Interviewer: Which surface of the target does this binder cover?

Designer: A largely hydrophobic patch of strands, loops and short helices on a Drosophila MD-2-related lipid-recognition domain-containing protein. The 66-residue minibinder lays two helices across it. All structures and outcomes here are computed predictions, not measurements.

Interviewer: The target sequence is: MRLPFAILLLVTSALAADVSRFTNIECESLDPSRLTFQQCNLKMLGRGIVGLNIYATLINKPWDNAKVSISLWRKFNGYHPFLVNSTFDLCKLMAKPTQKMSFATIFMSYMLETSNLNHSCPYENEIIVRNMIFKEEYMKFAPLPHGHYKFQFMAATDNEWKAIINAHILHLSS

The starting binder, our first working design, is: MTREEIEVFAEFIRDTLREKLREAGLPVDEAADPDLAEPVNMTPEQREDFEVARAIYRRLKAALAQ

This is the structural model for those sequences.
């Protein structure tokens, strides 16, 4: 009775695990004279794992100043702002090798593992993100309802927004 | 997640709960923990978003208490 019950609880816990993954990605240049997207797609990596891939060409002036905006949207009848709305100076953040942990530093550590962003400004020629995978360990504290979510990333230089990236996520709750 | 990361997220979500109360026209007492606030005068969509954010906040706080 006791041992079978413990086994049943372990099995039901494993079957009840929440799952989140990228389902679509959209990349938009707001200024094709300064930035174009050569690649913006998802790639199946096996075992249900999806990698996010972006290749952006930076044209003309290097980005010696950069602002990043991150927001999380939840879909009801349309997308609504949900939990995250954070804007930070990327060049300032990347210029400081040691600094107090913040939402921005945590987010950027995520991006840097699979990108060529791991250096201080300026950024020039290209920005590459290769097979970035959704980090499931952070979902431990996020009991999200079943549904569609959108992570929106925006980048600006010279105080003008140049890029919008929407990463769509499906969250399956049990 | 490290304890420091949990602390950063907990503060971030606490601020989010306060903002959701302000958006609904409810008073925000900076001395009070917002997870005890009653989400009156919220639309069903606002309430659901508040309740999800509150659940996240409570999980983060419980992890810090261990």
């Amino acid at each position: 009775m006791r041992l079978p019950f413990a086994i049943l609880l372990l099995v039901t816990s494993a079957l009840a695990a929440d799952v989140s993954r990228f389902t679509n990605i959209e990349c938009e240049s707001l200024d094709p004279s300064r930035l174009t997207f050569q690649q913006c797609n998802l790639k199946m990596l096996g075992r249900g794992i999806v990698g996010l891939n972006i290749y952006a060409t930076l044209i003309n002036k290097p980005w010696d100043n950069a602002k990043v905006s991150i927001s999380l949207w939840r879909k009801f009848n349309g997308y609504h702002p949900f939990l995250v709305n954070s804007t930070f100076d990327l060049c300032k953040l990347m210029a400081k090798p040691t600094q107090k942990m913040s939402f921005a530093t945590i987010f950027m550590s995520y991006m840097l593992e699979t990108s060529n962003l791991n250096h201080s400004c300026p950024y020039e020629n290209e920005i590459i993100v290769r097979n970035m995978i959704f980090k499931e360990e952070y979902m431990k504290f996020a009991p999200l309802p079943h549904g569609h979510y959108k992570f929106q990333f925006m980048a600006a230089t010279d105080n003008e927004w140049k890029a919008i990236i929407n990463a769509h996520i499906l969250h399956l709750s049990s | 997640m490290t304890r420091e990361e949990i602390e950063v997220f907990a503060e971030f979500i606490r601020d989010t709960l306060r903002e959701k109360l302000r958006e609904a026209g409810l008073p925000v007492d900076e001395a009070a923990d917002p997870d005890l606030a009653e989400p009156v005068n919220m639309t069903p969509e606002q309430r659901e978003d508040f309740e999800v954010a509150r659940a996240i906040y409570r999980r983060l706080k419980a992890a810090l208490a261990q």

Does mutating the binder's Ile6 to Phe leave binding unchanged?

Designer: Yes, predicted binding is about the same. Either side chain in this first-helix position rests on the target's Phe141, so the ring appears to add little. Ile6 stays.

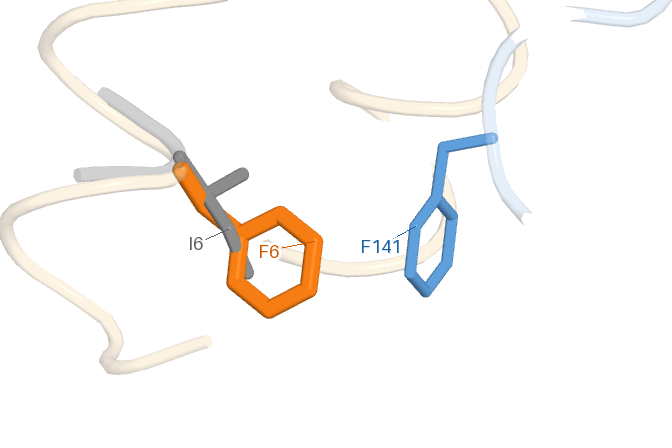
Ile6 to Phe beside Phe141, with the old side chain gray, the new one orange and target residues blue. These views use one predicted model apiece and draw its polar contacts as dashes; the text counts only contacts that most of the models share.

Interviewer: What do Thr16 to Ser and Val52 to Ile do to binding?

Designer: They strengthen it in the model, and this mutant becomes the working design. Position 16 still only grazes the target's Leu83, while 52, in the second helix, still sits against its Phe82 and Pro145. Isoleucine may fill that space better, but the pair alone can't settle the credit.

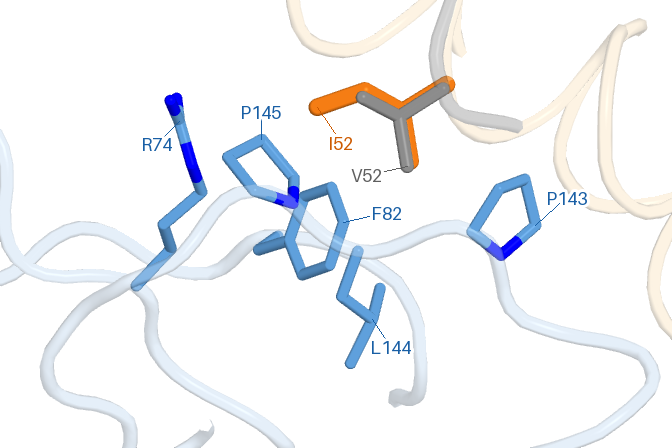
Val52 to Ile among target Arg74, Phe82 and Pro145.

Interviewer: Assess whether Glu4 to Leu with Ile56 to Asn damages binding.

Designer: It does; predicted binding suffers badly. Glu4 lies against the target's Met101, and Ile56 against its Ala142 and Pro143, but the mutant can't be placed reliably on the target. Polar asparagine in a nonpolar site is a plausible cause, though unproven.

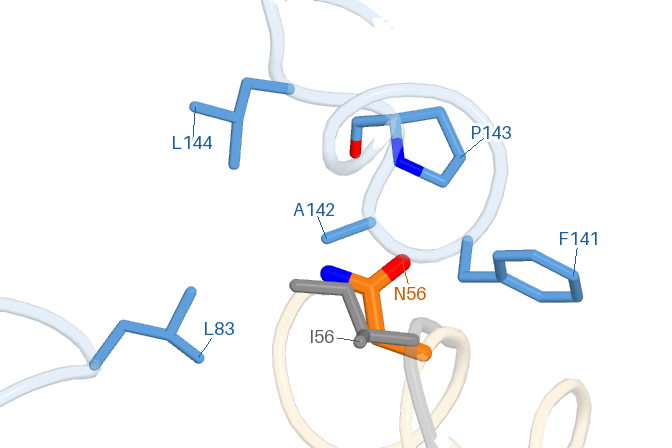
Ile56 to Asn near target Phe141, Ala142 and Pro143.

Interviewer: Are Met1 to Lys, Glu45 to Gln and Ile52 to Val likely to be harmful?

Designer: Yes, the prediction is worse. Lys1 abandons the target's Tyr138 and Phe141 and barely reaches Met101. Gln45 trades a hydrogen bond with the target's His80 for contact with Phe76, and Val52 keeps the same partners with less bulk. Any of these could contribute.

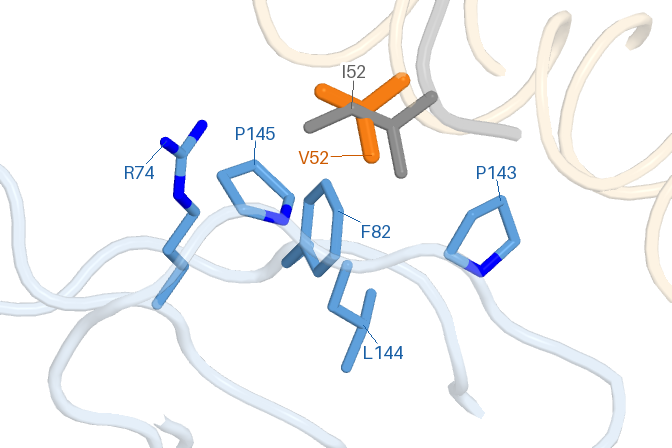
Ile52 to Val beside target Phe82 and Pro145.

Interviewer: How is the thermodynamic favourability of binding affected by Asp33 to Pro?

Designer: It is predicted to be essentially unaffected. Neither residue in this binder loop makes lasting contact with the target, and Asp33 stays.

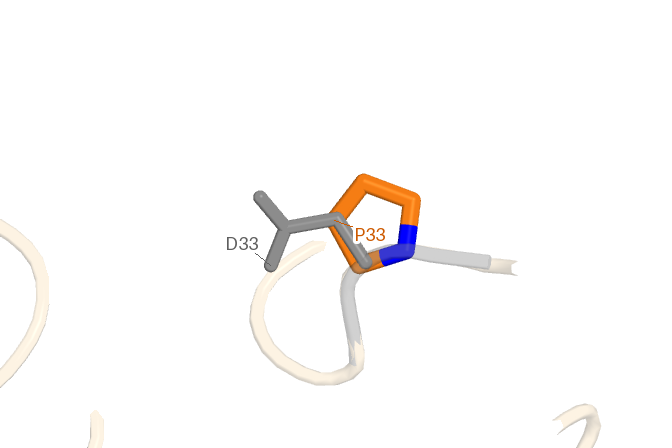
Asp33 to Pro, with no target residue close enough to draw.

Interviewer: Do Ile13 to Leu, Glu48 to Lys and Asp49 to Glu leave binding unchanged?

Designer: No, predicted binding goes down. Both salt bridges to the target's Arg74 disappear: Lys48 reverses the charge, and the longer Glu49 keeps only Phe82, losing His80 too. Leu13 also loosens from the target's Leu83. I suspect the lost charge pairs, but the mutant is set aside without isolating them.

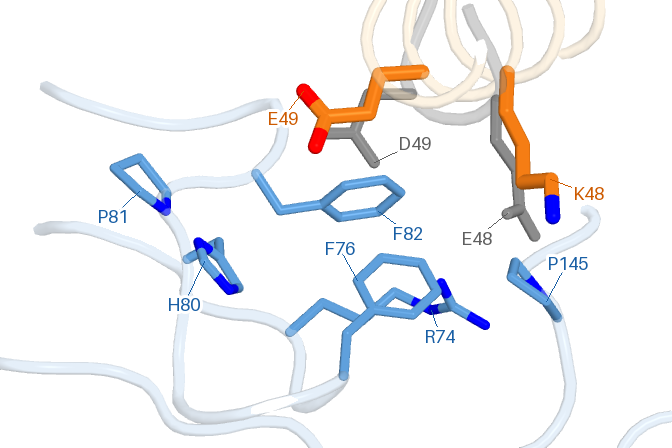
Asp49 to Glu and Glu48 to Lys near target Arg74, His80 and Phe82.

Interviewer: What do Glu5 to Ala, Asp49 to Met and Ile56 to Leu do?

Designer: They weaken modelled binding. Ala5 loses the hydrogen bond to the target's Tyr138 and most contact with Met101 and Ile106. Met49 lies against the target's Arg74 and Phe82 but can't replace the salt bridge or the bond to His80. Leu56 keeps Ala142 and loses Pro143. New contacts from the binder's Phe12 and Ser16 apparently don't compensate.

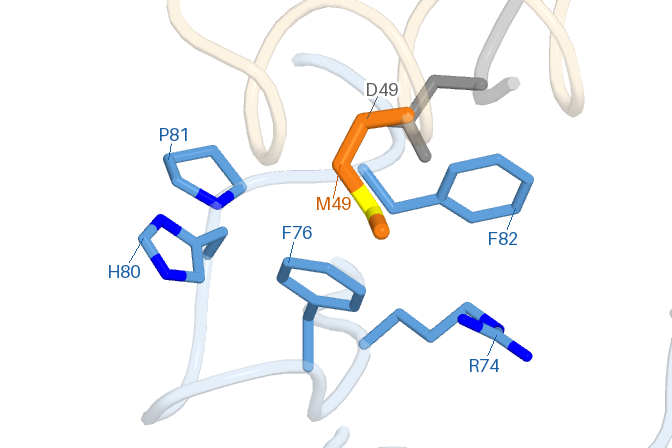
Asp49 to Met near target Arg74, His80 and Phe82.

Interviewer: Assess whether Glu5 to Asp with Arg59 to Lys damages binding.

Designer: It does; binding is expected to suffer. The shorter Asp5 only brushes the target's Met101, Ile106 and Tyr138, losing its hydrogen bond. Lys59 keeps the target's Phe141 but loses Pro143 and the bond to Lys140's backbone. Both charges are preserved, so reach and shape probably matter.

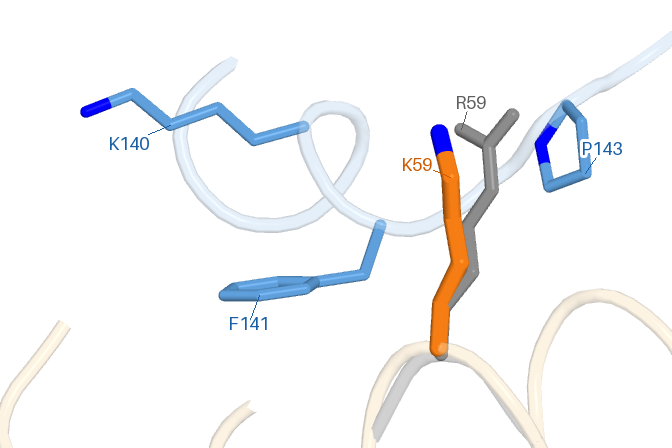
Arg59 to Lys beside target Lys140, Phe141 and Pro143.

Interviewer: Is Ser16 to Lys likely to be harmful?

Designer: No, it is predicted to be neutral. Lysine leans on the target's Leu83, which serine scarcely reaches, but the binder's Lys20 loses its hydrogen bond to Phe82's backbone. The effects may cancel, and Ser16 stays.

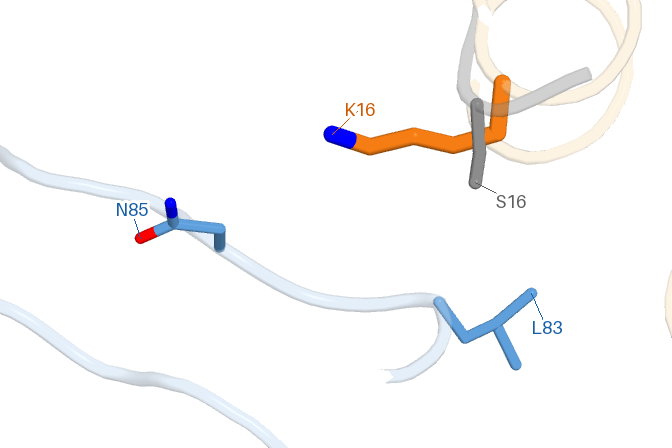
Ser16 to Lys near target Leu83 and Asn85.

Interviewer: How do Phe9 to Lys and Ile52 to Val affect the favourability of binding?

Designer: It goes down in the model. Phe9 nestles among the target's Phe103, Ile106 and Tyr138, whereas lysine leaves that hydrophobic cluster to hydrogen-bond with Tyr110. That looks costly, but Val52, still on Phe82 and Pro145, may share the blame.

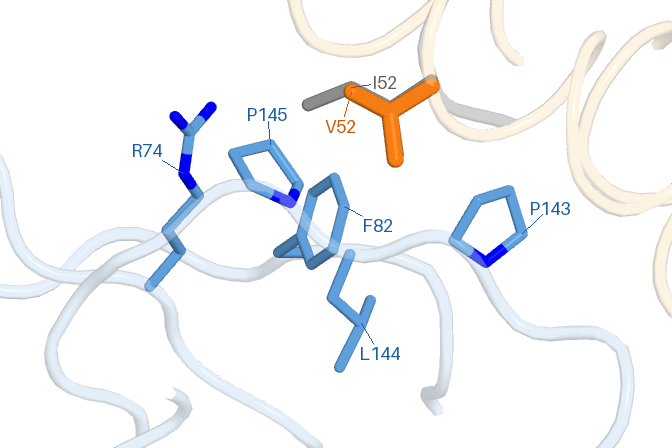
Ile52 to Val near target Arg74, Phe82 and Pro145.

Interviewer: Do Val8 to Gly, Glu45 to His and Asp49 to Tyr leave binding unchanged?

Designer: No, predicted binding falls sharply. Gly8 gives up nearly all of valine's contact with the target's Met101, Ser102 and Ile106, and glycine tends to destabilize helices. His45 touches the target's His80 without a hydrogen bond. Tyr49 reaches the target's Leu83 and bonds to its backbone, but forfeits Arg74 and His80.

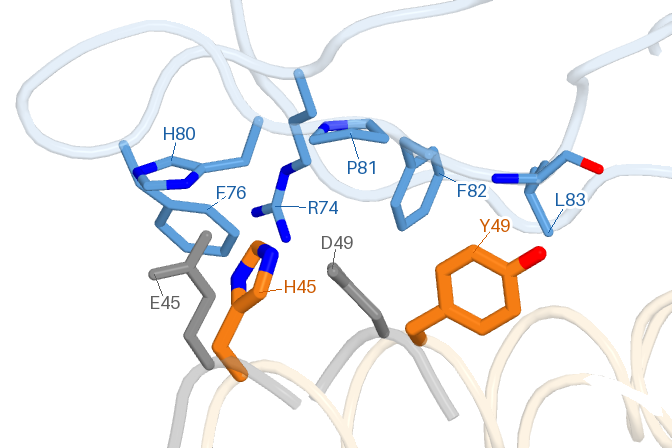
Asp49 to Tyr and Glu45 to His near target Arg74, His80, Phe82 and Leu83.

Interviewer: What do Ile13 to Asp, Ile52 to Met and Leu60 to Trp do?

Designer: They greatly weaken predicted binding. Asp13 loses the target's Leu83, a poor partner for a charge. Met52 still meets Phe82 and Pro145, and Trp60 still meets Phe141, but their shapes may shift the binder, since its Ile6, Glu48 and Asp49 also lose contacts.

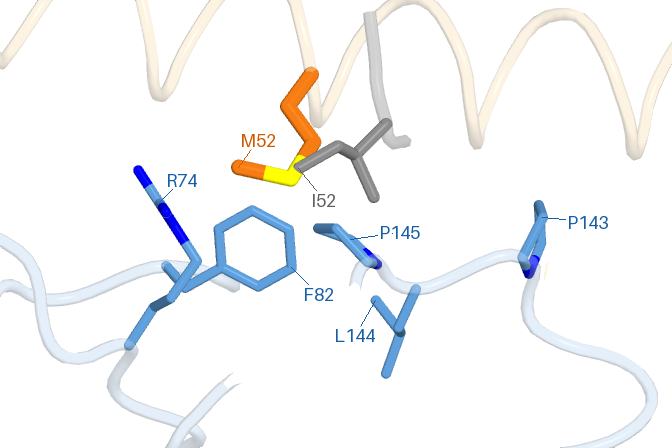
Ile52 to Met among target Arg74, Phe82 and Pro145.

Interviewer: Assess whether Ile52 to Val alone damages binding.

Designer: It does; modelled binding suffers. Both residues touch the target's Phe82 and Pro145, so the partners don't explain it, but isoleucine's extra carbon probably makes a snugger fit. This supports crediting Ile52 for the earlier gain alongside Ser16, and both stay.

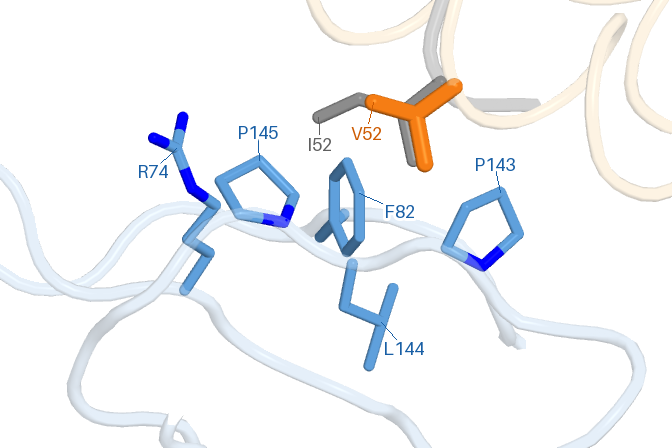
Ile52 to Val against target Phe82, Pro143 and Pro145.

Interviewer: Are Glu19 to Asp, Glu23 to Ala and Glu45 to Leu likely to be harmful?

Designer: No, they are predicted to be beneficial, and this becomes the working design. Positions 19 and 23 stay clear of the target. Leu45 gives up the hydrogen bond to the target's His80 but lies against both that ring and Phe76. This nonpolar contact may explain the gain, though the other mutations could help indirectly.

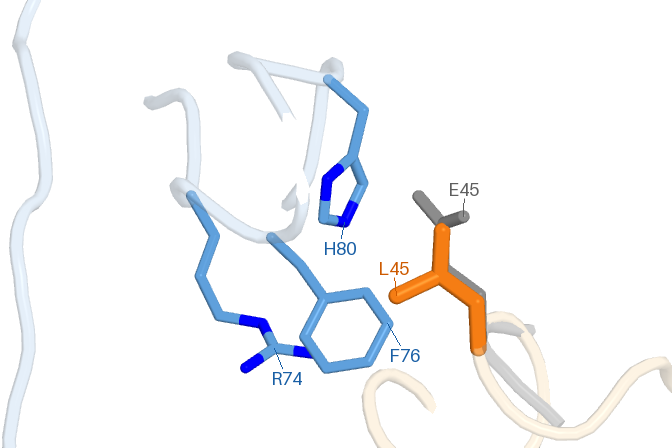
Glu45 to Leu near target Arg74, Phe76 and His80.

Interviewer: How is the favourability of binding affected by Asp49 to Val with Ile52 to Tyr?

Designer: It drops steeply in the prediction. Val49 keeps the target's Phe82 but loses Arg74 and His80. Tyr52 spreads onto Leu83 and hydrogen-bonds to the backbone of the target's Pro143 and Leu144, while the binder's Ile13, Lys20 and Glu48 lose contacts. The ring may be wedging the binder out of position.

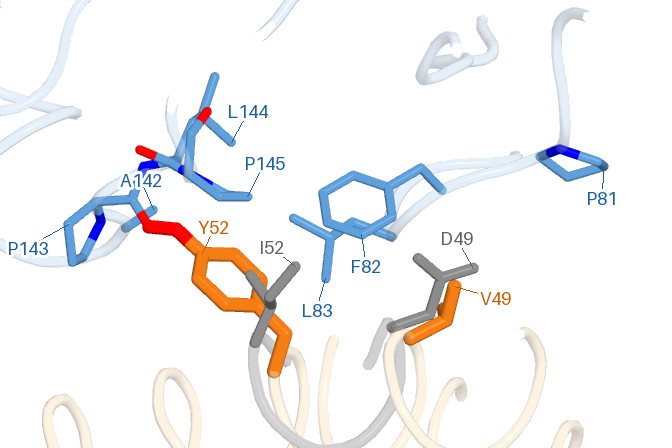
Ile52 to Tyr and Asp49 to Val near target Phe82, Leu83, Pro143 and Leu144.

Interviewer: Does Ala10 to Phe leave binding unchanged?

Designer: Yes, as far as the model can tell. Neither side chain engages the target, and a new contact between the binder's Ile56 and the target's Phe141 brings no clear benefit. Ala10 stays.

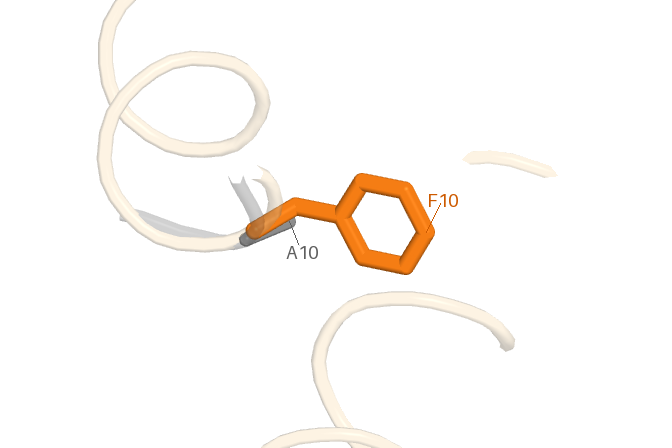
Ala10 to Phe, with no target residue near enough to show.

Interviewer: What does Phe12 to Leu do to binding?

Designer: It strengthens predicted binding and joins the working design. Leucine keeps the target's Val84 and Phe103 while releasing Ser86. The binder's Val8 now reaches Phe103, and Ser16 hydrogen-bonds to Val84's backbone, suggesting that the smaller side chain lets the first helix settle closer.

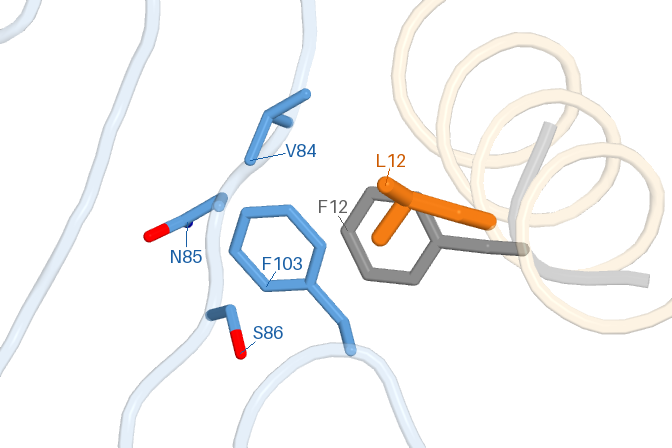
Phe12 to Leu among target Val84, Ser86 and Phe103.

Interviewer: Assess whether Glu4 to Asp damages binding.

Designer: It doesn't; predicted binding is stable. Either acid lies against the target's Met101, and the binder's Asp49 loses some contact with His80 at no evident cost. Glu4 stays.

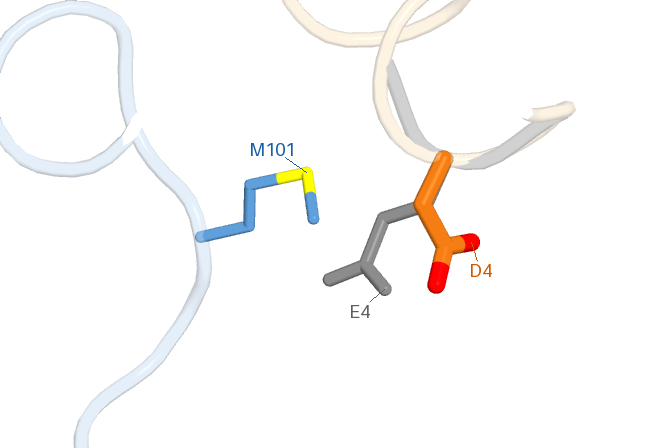
Glu4 to Asp beside target Met101.

Interviewer: Which design comes out best overall?

Designer: The one carrying Leu12, Ser16, Asp19, Ala23, Leu45 and Ile52. It has a confidently modelled interface and is predicted to bind far better than the start.

Its sequence is: MTREEIEVFAELIRDSLRDKLRAAGLPVDEAADPDLAEPVNMTPLQREDFEIARAIYRRLKAALAQ

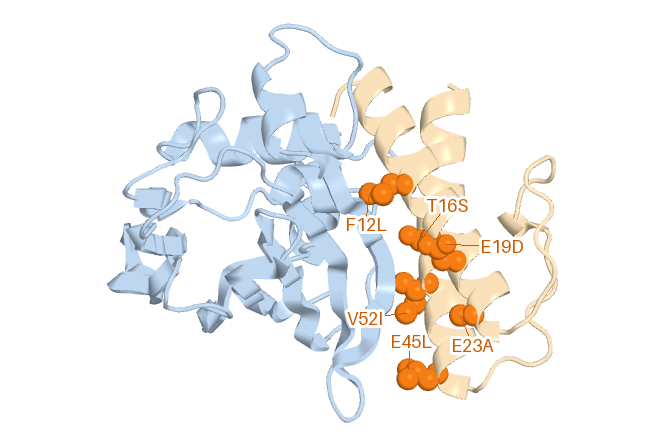
The final complex, with the target pale blue, the binder pale orange and the side chains that differ from the start as orange spheres.

Interviewer: So what does this target want from a binder?

Designer: The predictions favor well-fitted hydrophobic side chains, most clearly Ile52 against the target's Phe82 and Pro145, and Leu12 against its Val84 and Phe103. The other preferences come from combined mutations and are less certain. They are Val8 and Phe9 around the target's Phe103 and Ile106, Ile13 on Leu83, Leu45 on Phe76 and His80, Ile56 on Ala142 and Pro143, and Met1, Arg59 and Leu60 around Phe141. For polar contacts, they favor Glu48 and Asp49 paired with the target's Arg74, and Glu5 reaching its Tyr138.

They argue against replacing Asp49, reversing the charge at 48, putting polar or charged residues at 9, 13 or 56, and making 52 smaller or much bulkier. Extra size at binder positions 6, 10 and 16 brings no predicted gain.